The target is a DUF1292 domain-containing protein from Bacillales, or possibly one domain of it: MNETYRETSGLTEAFGPDLILEDERGHEEHYRVVTEMEIDQQHYAVLRLHGDPDEEAFLFRVVPDGDGFIVEDVEDDDEWERAAEVYRQIVCRH

The starting binder is a nanobody: QVQLVESGGGLVQAGDSLTLSCAASGRTISDYVMGWFRQHPGKEREFVASILRDGITTYYADSVKGRFTISRDDVKNMVYLQMNSLKPEDTAVYYCAAFSSSYRDDYYRLLAYWGQGTQVTVSS

Computed backbone of the complex, before any changes:
Amino acid sequence: MNETYRETSGLTEAFGPDLILEDERGHEEHYRVVTEMEIDQQHYAVLRLHGDPDEEAFLFRVVPDGDGFIVEDVEDDDEWERAAEVYRQIVCRH
Amino acid sequence: QVQLVESGGGLVQAGDSLTLSCAASGRTISDYVMGWFRQHPGKEREFVASILRDGITTYYADSVKGRFTISRDDVKNMVYLQMNSLKPEDTAVYYCAAFSSSYRDDYYRLLAYWGQGTQVTVSS
């Protein structure tokens, strides 16, 4: 499906390309922002865990929240698959 | 909550060095990842450097690697940016930033706190 999308940089502009997120155990984890995109006015980010030998990428929804952002899982499979397809198109073009 | 005030900016010549300082108040910086950003005239703010809470792990934009060094002094509640071998393209307003994240069951909340900036001008 040809999605209307654009690459964006809102998280990277606000926090830099290296995000430090505290996991559910309180351990600090370093993510690299690989790609940000907007699909139908919804902001998504693809993050990769720094130093991960498997280079696993994680797709999150990014939502403005006052002076900051909420970064949350995309739990709906159809939403996830649409965003993942856009990411693959971006990667293919580069 | 945390308030940040940058200082140390000014007019310098290409090749000069300059140290920026960021004084934090209201809260200790020990709980924050600290960073420096800059904004060129008419452009969006861009990342320069960050330093993790461990005071050791640092990250730099490619354009400043090897020339700039970020450091922090959690006792004095200060963050520094040492800028060496300055170039005209380093001319910008430099901002200090503090970052926090908090985890909930299914999401992260990210917050950034910004200083008001200090001007650095590098003439050729």

Let's look at the site, numbering each chain sequentially rather than by an antibody scheme. The target offers a helical patch around Ala14 and Phe15, and strands carrying hydrophobic Ile20, Leu21, Phe69 and Val71 among many acidic residues. The nanobody's framework rests against the helix, CDR1 and CDR2 meet the target's Ile20, and CDR3 pairs with the backbone of the target's Phe69 and Val71. All the structures and outcomes here are computed, and none is measured in an experiment.

## Round 1: position 52

We begin with p.Leu52Ala in the binder's CDR2, and the design is predicted to bind much more tightly. Leucine packs against the target's Ile20, whereas alanine only grazes Ile20, Glu28 and His30. Nearby, the binder's Thr57 gains contact with the target's His30, and its Tyr59 with Ile20 and His50, although its Ser101 loses a backbone hydrogen bond to Ile20. The smaller side chain probably lets CDR2 settle closer. This becomes the running best.

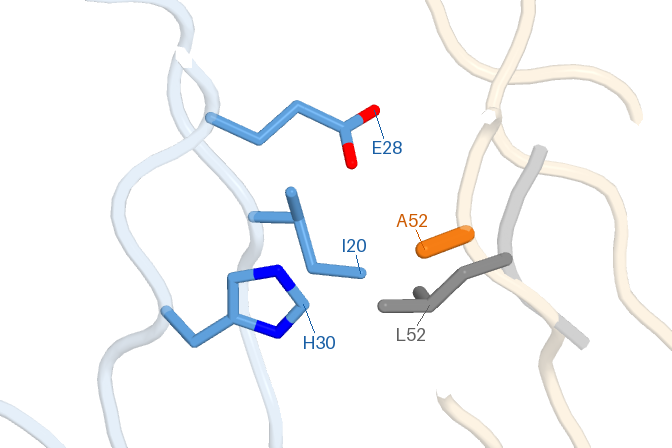
Here p.Leu52Ala is shown with target Ile20, Glu28 and His30, the old side chain in gray, the new in orange and the target in blue. In every panel, a dashed line is a polar contact in that particular model; only those that persist from model to model count as bonds in the text.

## Round 2: positions 52, 103 and 108

Together, p.Ala52Phe, p.Tyr103Lys and p.Tyr108Phe score far below the running best. In CDR3, the original Tyr103 lies against the target's Asp23 and Glu24, while Tyr108 hydrogen-bonds to the target's Glu29 and packs on Leu21, Glu22 and Val71. The variant has no reliable pose to inspect. Renewed crowding at 52 is plausible, but we cannot separate the changes.

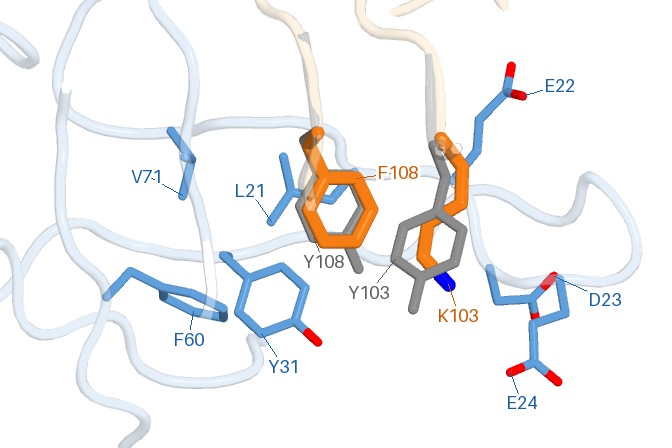
We see p.Tyr108Phe and p.Tyr103Lys with target Leu21, Asp23, Glu24 and Val71.

## Round 3: positions 103, 108 and 109

With p.Tyr103Ala, p.Tyr108Asp and p.Arg109Lys, predicted binding is much weaker. The model cannot place this binder confidently, so we cannot tell whether lysine keeps arginine's salt bridge to the target's Asp65. Removing aromatic rings while adding a carboxylate near an acidic surface may be costly.

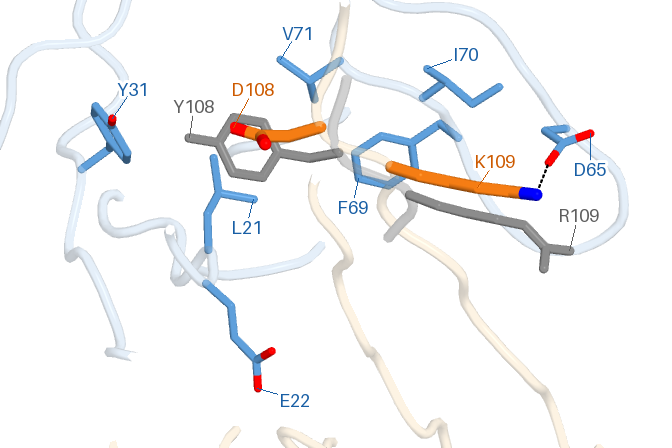
The changes p.Tyr108Asp and p.Arg109Lys appear with target Leu21, Glu22, Asp65 and Val71.

## Round 4: position 33

Next, p.Val33Ile in CDR1 scores about level with the running best. Both side chains touch the target's Ile20, while the binder's Tyr59 now loses that contact. The extra carbon seems to add nothing useful, and valine stays.

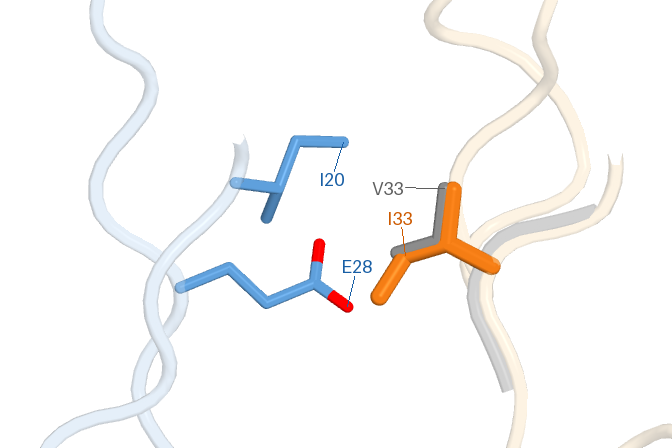
This is p.Val33Ile beside target Ile20 and Glu28.

## Round 5: position 59

The single change p.Tyr59Leu in CDR2 is predicted to bind far more weakly. Tyrosine spans the target's Asp18, Ile20, His30 and His50, and hydrogen-bonds to His30. Leucine reaches only Asp18 and His30 and cannot make that bond. This partly polar surface appears to favor a broad ring with a hydroxyl.

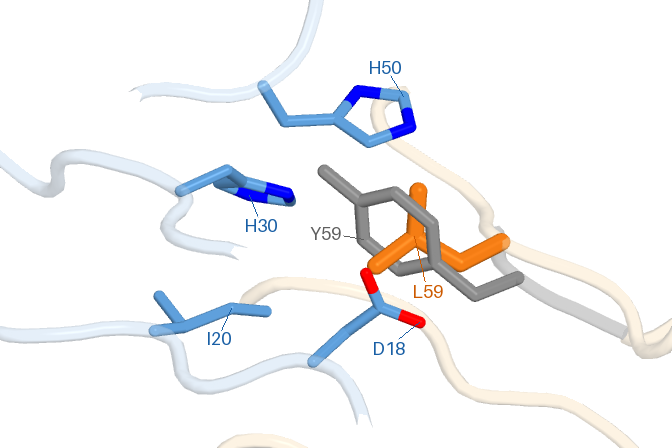
Target Asp18, Ile20, His30 and His50 surround p.Tyr59Leu.

## Round 6: positions 53 and 99

Pairing p.Arg53Lys in CDR2 with p.Phe99Val in CDR3 leaves the score essentially unchanged. Arginine forms salt bridges with the target's Glu22 and Glu28 and bonds to its Gly26 backbone; lysine keeps the Glu22 bridge and still rests on Glu28. Valine, like phenylalanine, touches the target's Phe15. Preserving charge and hydrophobic contact may be enough here, but neither change is kept.

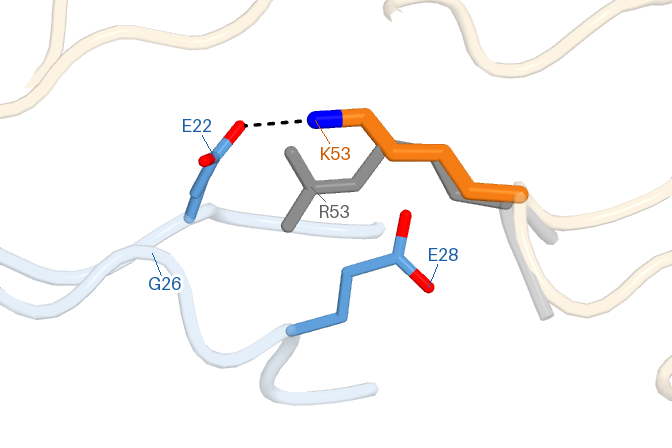
Here p.Arg53Lys is drawn with target Glu22, Gly26 and Glu28.

## Round 7: positions 52, 106 and 108

The combination of p.Ala52His, p.Asp106Glu and p.Tyr108Phe falls far below the running best. No dependable pose emerges, so the cause stays open. Histidine adds bulk at 52, phenylalanine lacks the hydroxyl that bonds to the target's Glu29, and glutamate retains a negative charge where aspartate sits near the target's Asp73 and Glu75.

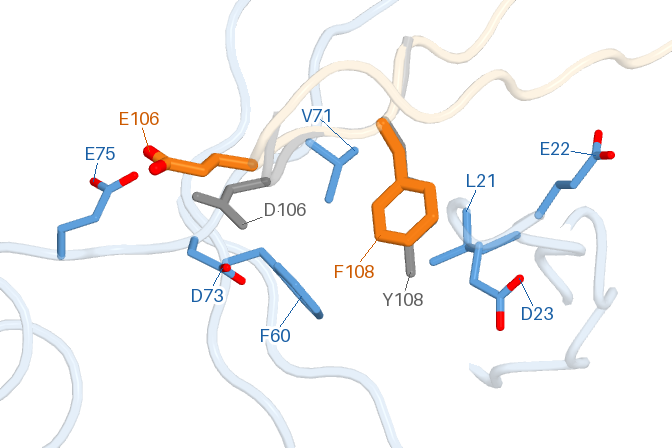
The view shows p.Tyr108Phe and p.Asp106Glu with target Leu21, Val71, Asp73 and Glu75.

## Round 8: position 110

On its own, p.Leu110Tyr in CDR3 gives much weaker predicted binding. Leucine nestles among the target's Phe15, Leu19, Leu21 and Val71, with its backbone bonded to Phe69. Tyrosine yields no trustworthy pose; it is probably too large or too polar for this hydrophobic pocket.

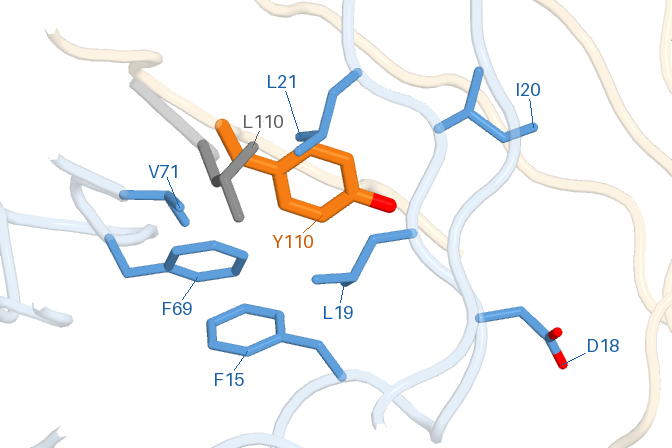
We see p.Leu110Tyr among target Phe15, Leu19, Leu21, Phe69 and Val71.

## Round 9: positions 109 and 110

Now p.Arg109Tyr and p.Leu110Ile together score above the running best. Position 109 trades its salt bridge with the target's Asp65 for packing on Asp65, Gly68 and Phe69, plus hydrogen bonds to the Asp65 and Gly68 backbones. Isoleucine keeps leucine's pocket contacts and adds packing on the target's Phe69, while the binder's Leu111 gains the target's Asp67 and Gly68. A closer fit along this stretch may explain the gain, though neither change is tested alone. Both carry forward.

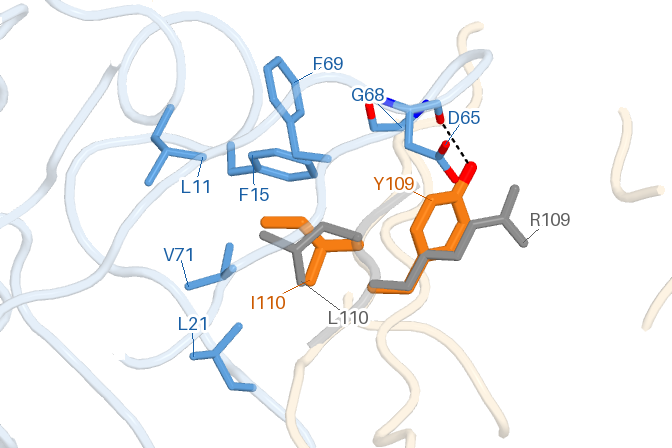
The pair p.Leu110Ile and p.Arg109Tyr appears with target Phe15, Leu21, Asp65, Gly68 and Phe69.

## Round 10: positions 53, 103 and 108

A design carrying p.Arg53Lys, p.Tyr103Arg and p.Tyr108Met is predicted to bind much more weakly. Its placement is too uncertain to give contacts. Lysine at 53 is tolerated in round 6, so suspicion leans toward replacing the tyrosines that cover the target's Leu21 to Glu24. Adding positive charge is evidently no guarantee, even on this acidic target.

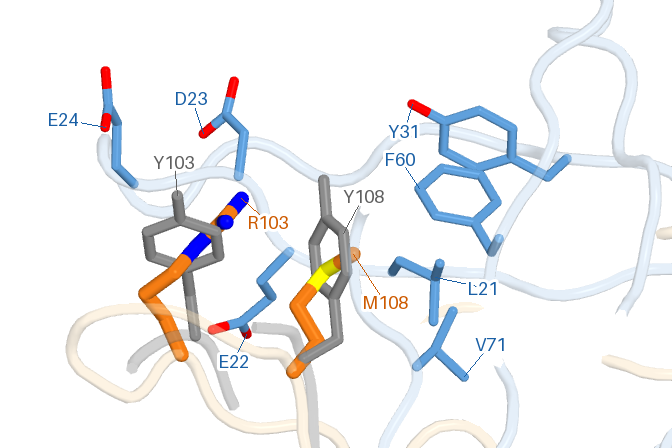
Here p.Tyr108Met and p.Tyr103Arg are shown with target Leu21, Glu22, Asp23 and Glu24.

## Round 11: positions 53, 109 and 111

Changes p.Arg53Leu, p.Tyr109Ser and p.Leu111Lys put the score far below the running best. Leucine at 53 still touches the target's Glu28 but forfeits the salt bridges to Glu22 and Glu28. Serine only brushes the target's Asp65 and Phe69, and lysine has little contact where leucine meets its Asp67 and Gly68. With both CDR2 and CDR3 losing contacts, we cannot blame one change.

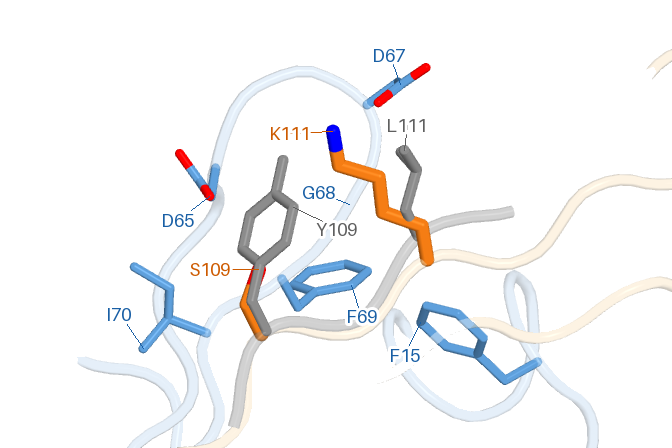
Target Asp65, Asp67, Gly68 and Phe69 accompany p.Tyr109Ser and p.Leu111Lys.

## Round 12: positions 107 and 108

For p.Tyr107Ile with p.Tyr108Phe, the prediction is far weaker binding. Isoleucine holds the target's Ile70 but loses Glu72. Phenylalanine keeps the target's Leu21 and the backbone bond to Val71, but gives up the Glu29 hydrogen bond and packing on Glu22, Phe60 and Val71. Purely nonpolar side chains may suit this partly acidic edge poorly.

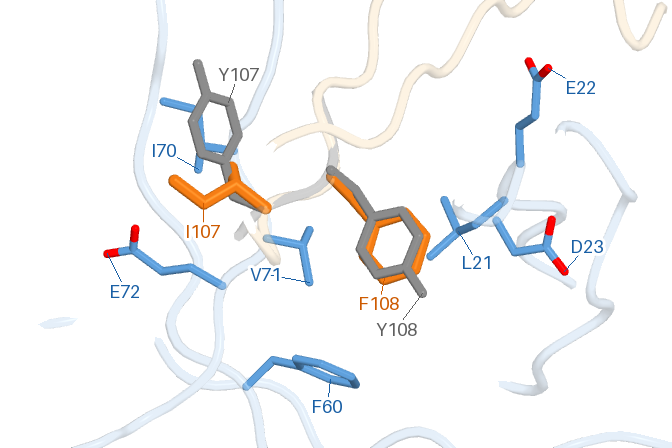
This view places p.Tyr108Phe and p.Tyr107Ile by target Leu21, Ile70, Val71 and Glu72.

## Round 13: positions 33, 99 and 111

With p.Val33Ala, p.Phe99His and p.Leu111Lys, the design is predicted to bind more tightly. Alanine mostly withdraws from the target's Ile20. Histidine keeps the contact with the target's Phe15 and adds a hydrogen bond to its Ala14 backbone. Lysine preserves packing on the target's Asp67 and Gly68 and forms a salt bridge with Asp67. That bridge is absent in round 11, so it may depend on having tyrosine at 109. The new polar contacts plausibly help, and all three changes join the running best.

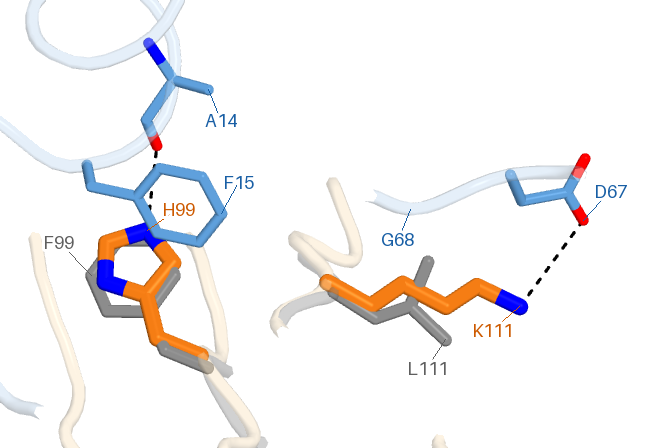
We see p.Leu111Lys and p.Phe99His with target Ala14, Phe15, Asp67 and Gly68.

## Round 14: positions 52 and 101

The pair p.Ala52Asn and p.Ser101Thr scores far below the running best. Asparagine gains a hydrogen bond to the target's His30. Threonine, in CDR3, keeps serine's bond to the target's Glu22 backbone but loses Leu21. These small shifts hardly explain so large a drop, although crowding at 52 would fit the earlier rounds.

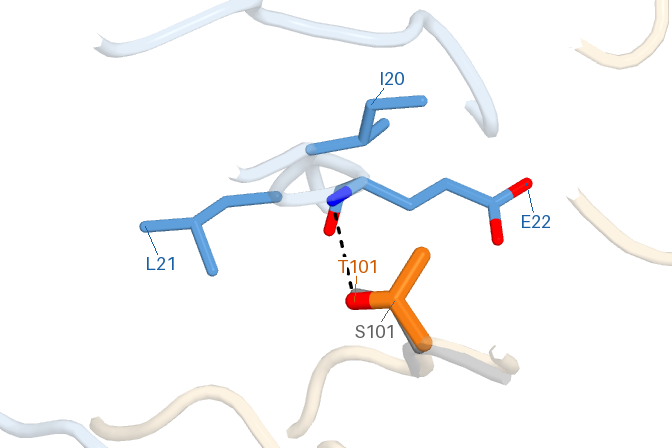
Here p.Ser101Thr lies beside target Ile20, Leu21 and Glu22.

## Round 15: positions 101, 103 and 108

Combining p.Ser101Arg, p.Tyr103Gly and p.Tyr108His makes predicted binding much weaker. Arginine lies on the target's Ile20 and Leu21, without a salt bridge or serine's bond to Glu22. Glycine leaves the target's Asp23 and Glu24 nearly uncovered, and histidine exchanges the bond to Glu29 for one to the Glu22 backbone. Lost packing and a charge beside hydrophobic residues could both contribute.

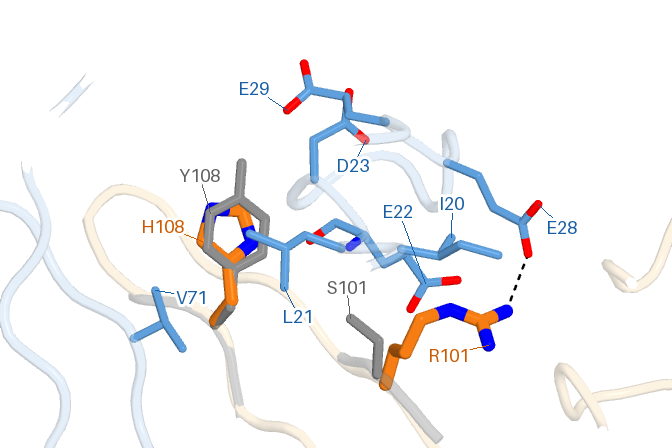
The changes p.Tyr108His and p.Ser101Arg appear with target Ile20, Leu21, Glu22 and Glu29.

## Round 16: positions 101 and 107

With p.Ser101Val and p.Tyr107Met, the score is about the same. Valine packs on the target's Leu21 and Glu22 without serine's hydrogen bond, while the binder's Tyr103 picks up a backbone bond to Glu22. Methionine covers the target's Ile70 and Glu72 as tyrosine does. Preserved packing seems sufficient, and the running best stands.

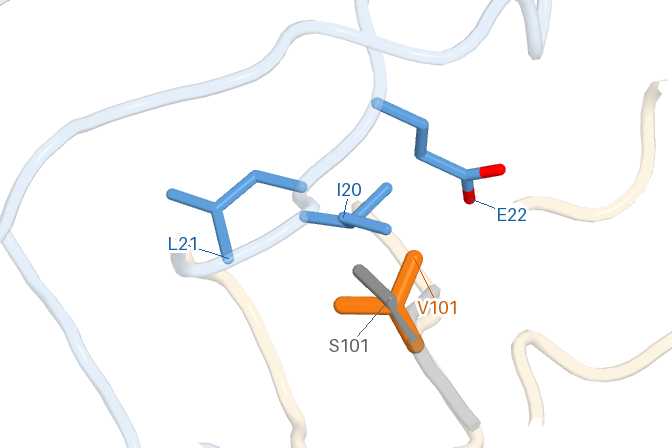
Target Ile20, Leu21 and Glu22 are drawn around p.Ser101Val.

## Round 17: positions 107 and 108

The changes p.Tyr107Glu and p.Tyr108Asn also score roughly level, and are not kept. Glutamate touches the target's Ile70 but brings like charge near Glu72. Asparagine keeps the target's Leu21 and the Val71 backbone bond, and bonds to the Glu22 backbone instead of Glu29. So neither tyrosine is indispensable. Histidine makes similar contacts in round 15, and the contacts do not fully explain why this pair is tolerated.

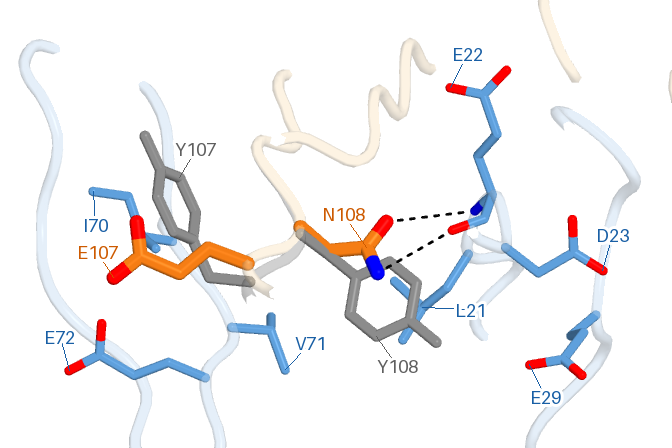
This shows p.Tyr108Asn and p.Tyr107Glu with target Leu21, Glu22, Ile70, Val71 and Glu72.

The best design overall comes from round 13 and carries p.Val33Ala, p.Leu52Ala, p.Phe99His, p.Arg109Tyr, p.Leu110Ile and p.Leu111Lys. It scores far above the start, with a confidently modelled interface: QVQLVESGGGLVQAGDSLTLSCAASGRTISDYAMGWFRQHPGKEREFVASIARDGITTYYADSVKGRFTISRDDVKNMVYLQMNSLKPEDTAVYYCAAHSSSYRDDYYYIKAYWGQGTQVTVSS

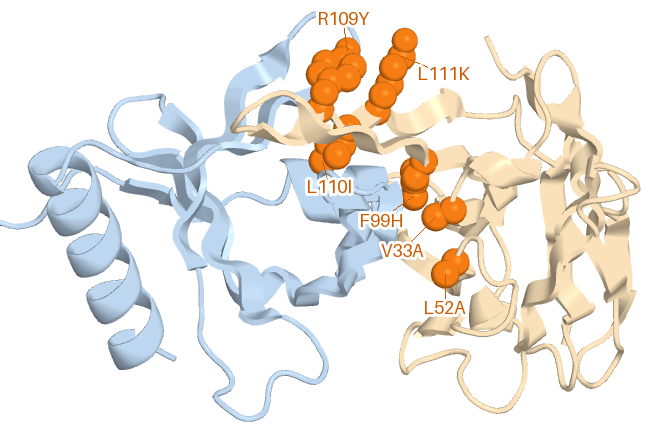
The whole final complex shows the target in pale blue, the binder in pale orange and the side chains that differ from the start as orange spheres.

So what does this target want? The predictions favor a CDR3 that pairs with the backbone of the target's Phe69 and Val71 and fills the pocket by its Phe15 with isoleucine or leucine at 110. Around that anchor, they favor tyrosine at 109, lysine at 111 facing the target's Asp67, and histidine at 99 by its Ala14, though each arrives with other changes. The framework's Phe37, Phe47 and Trp114 cover the target's helix and adjoining loop, but are never varied.

In CDR2, the clearest predicted preferences are alanine at 52 and tyrosine at 59, with a positive side chain at 53 toward the target's Glu22 and Glu28. In CDR3, serine or valine suits 101, and 107 accepts varied side chains that reach the target's Ile70. Tyrosine is the safest choice at 103 and 108: every design replacing Tyr103 scores far lower, as do all replacing Tyr108 except the one with asparagine, always with other changes present. Above all, the predictions argue against bulk at 52, leucine at 59 and tyrosine in the pocket at 110.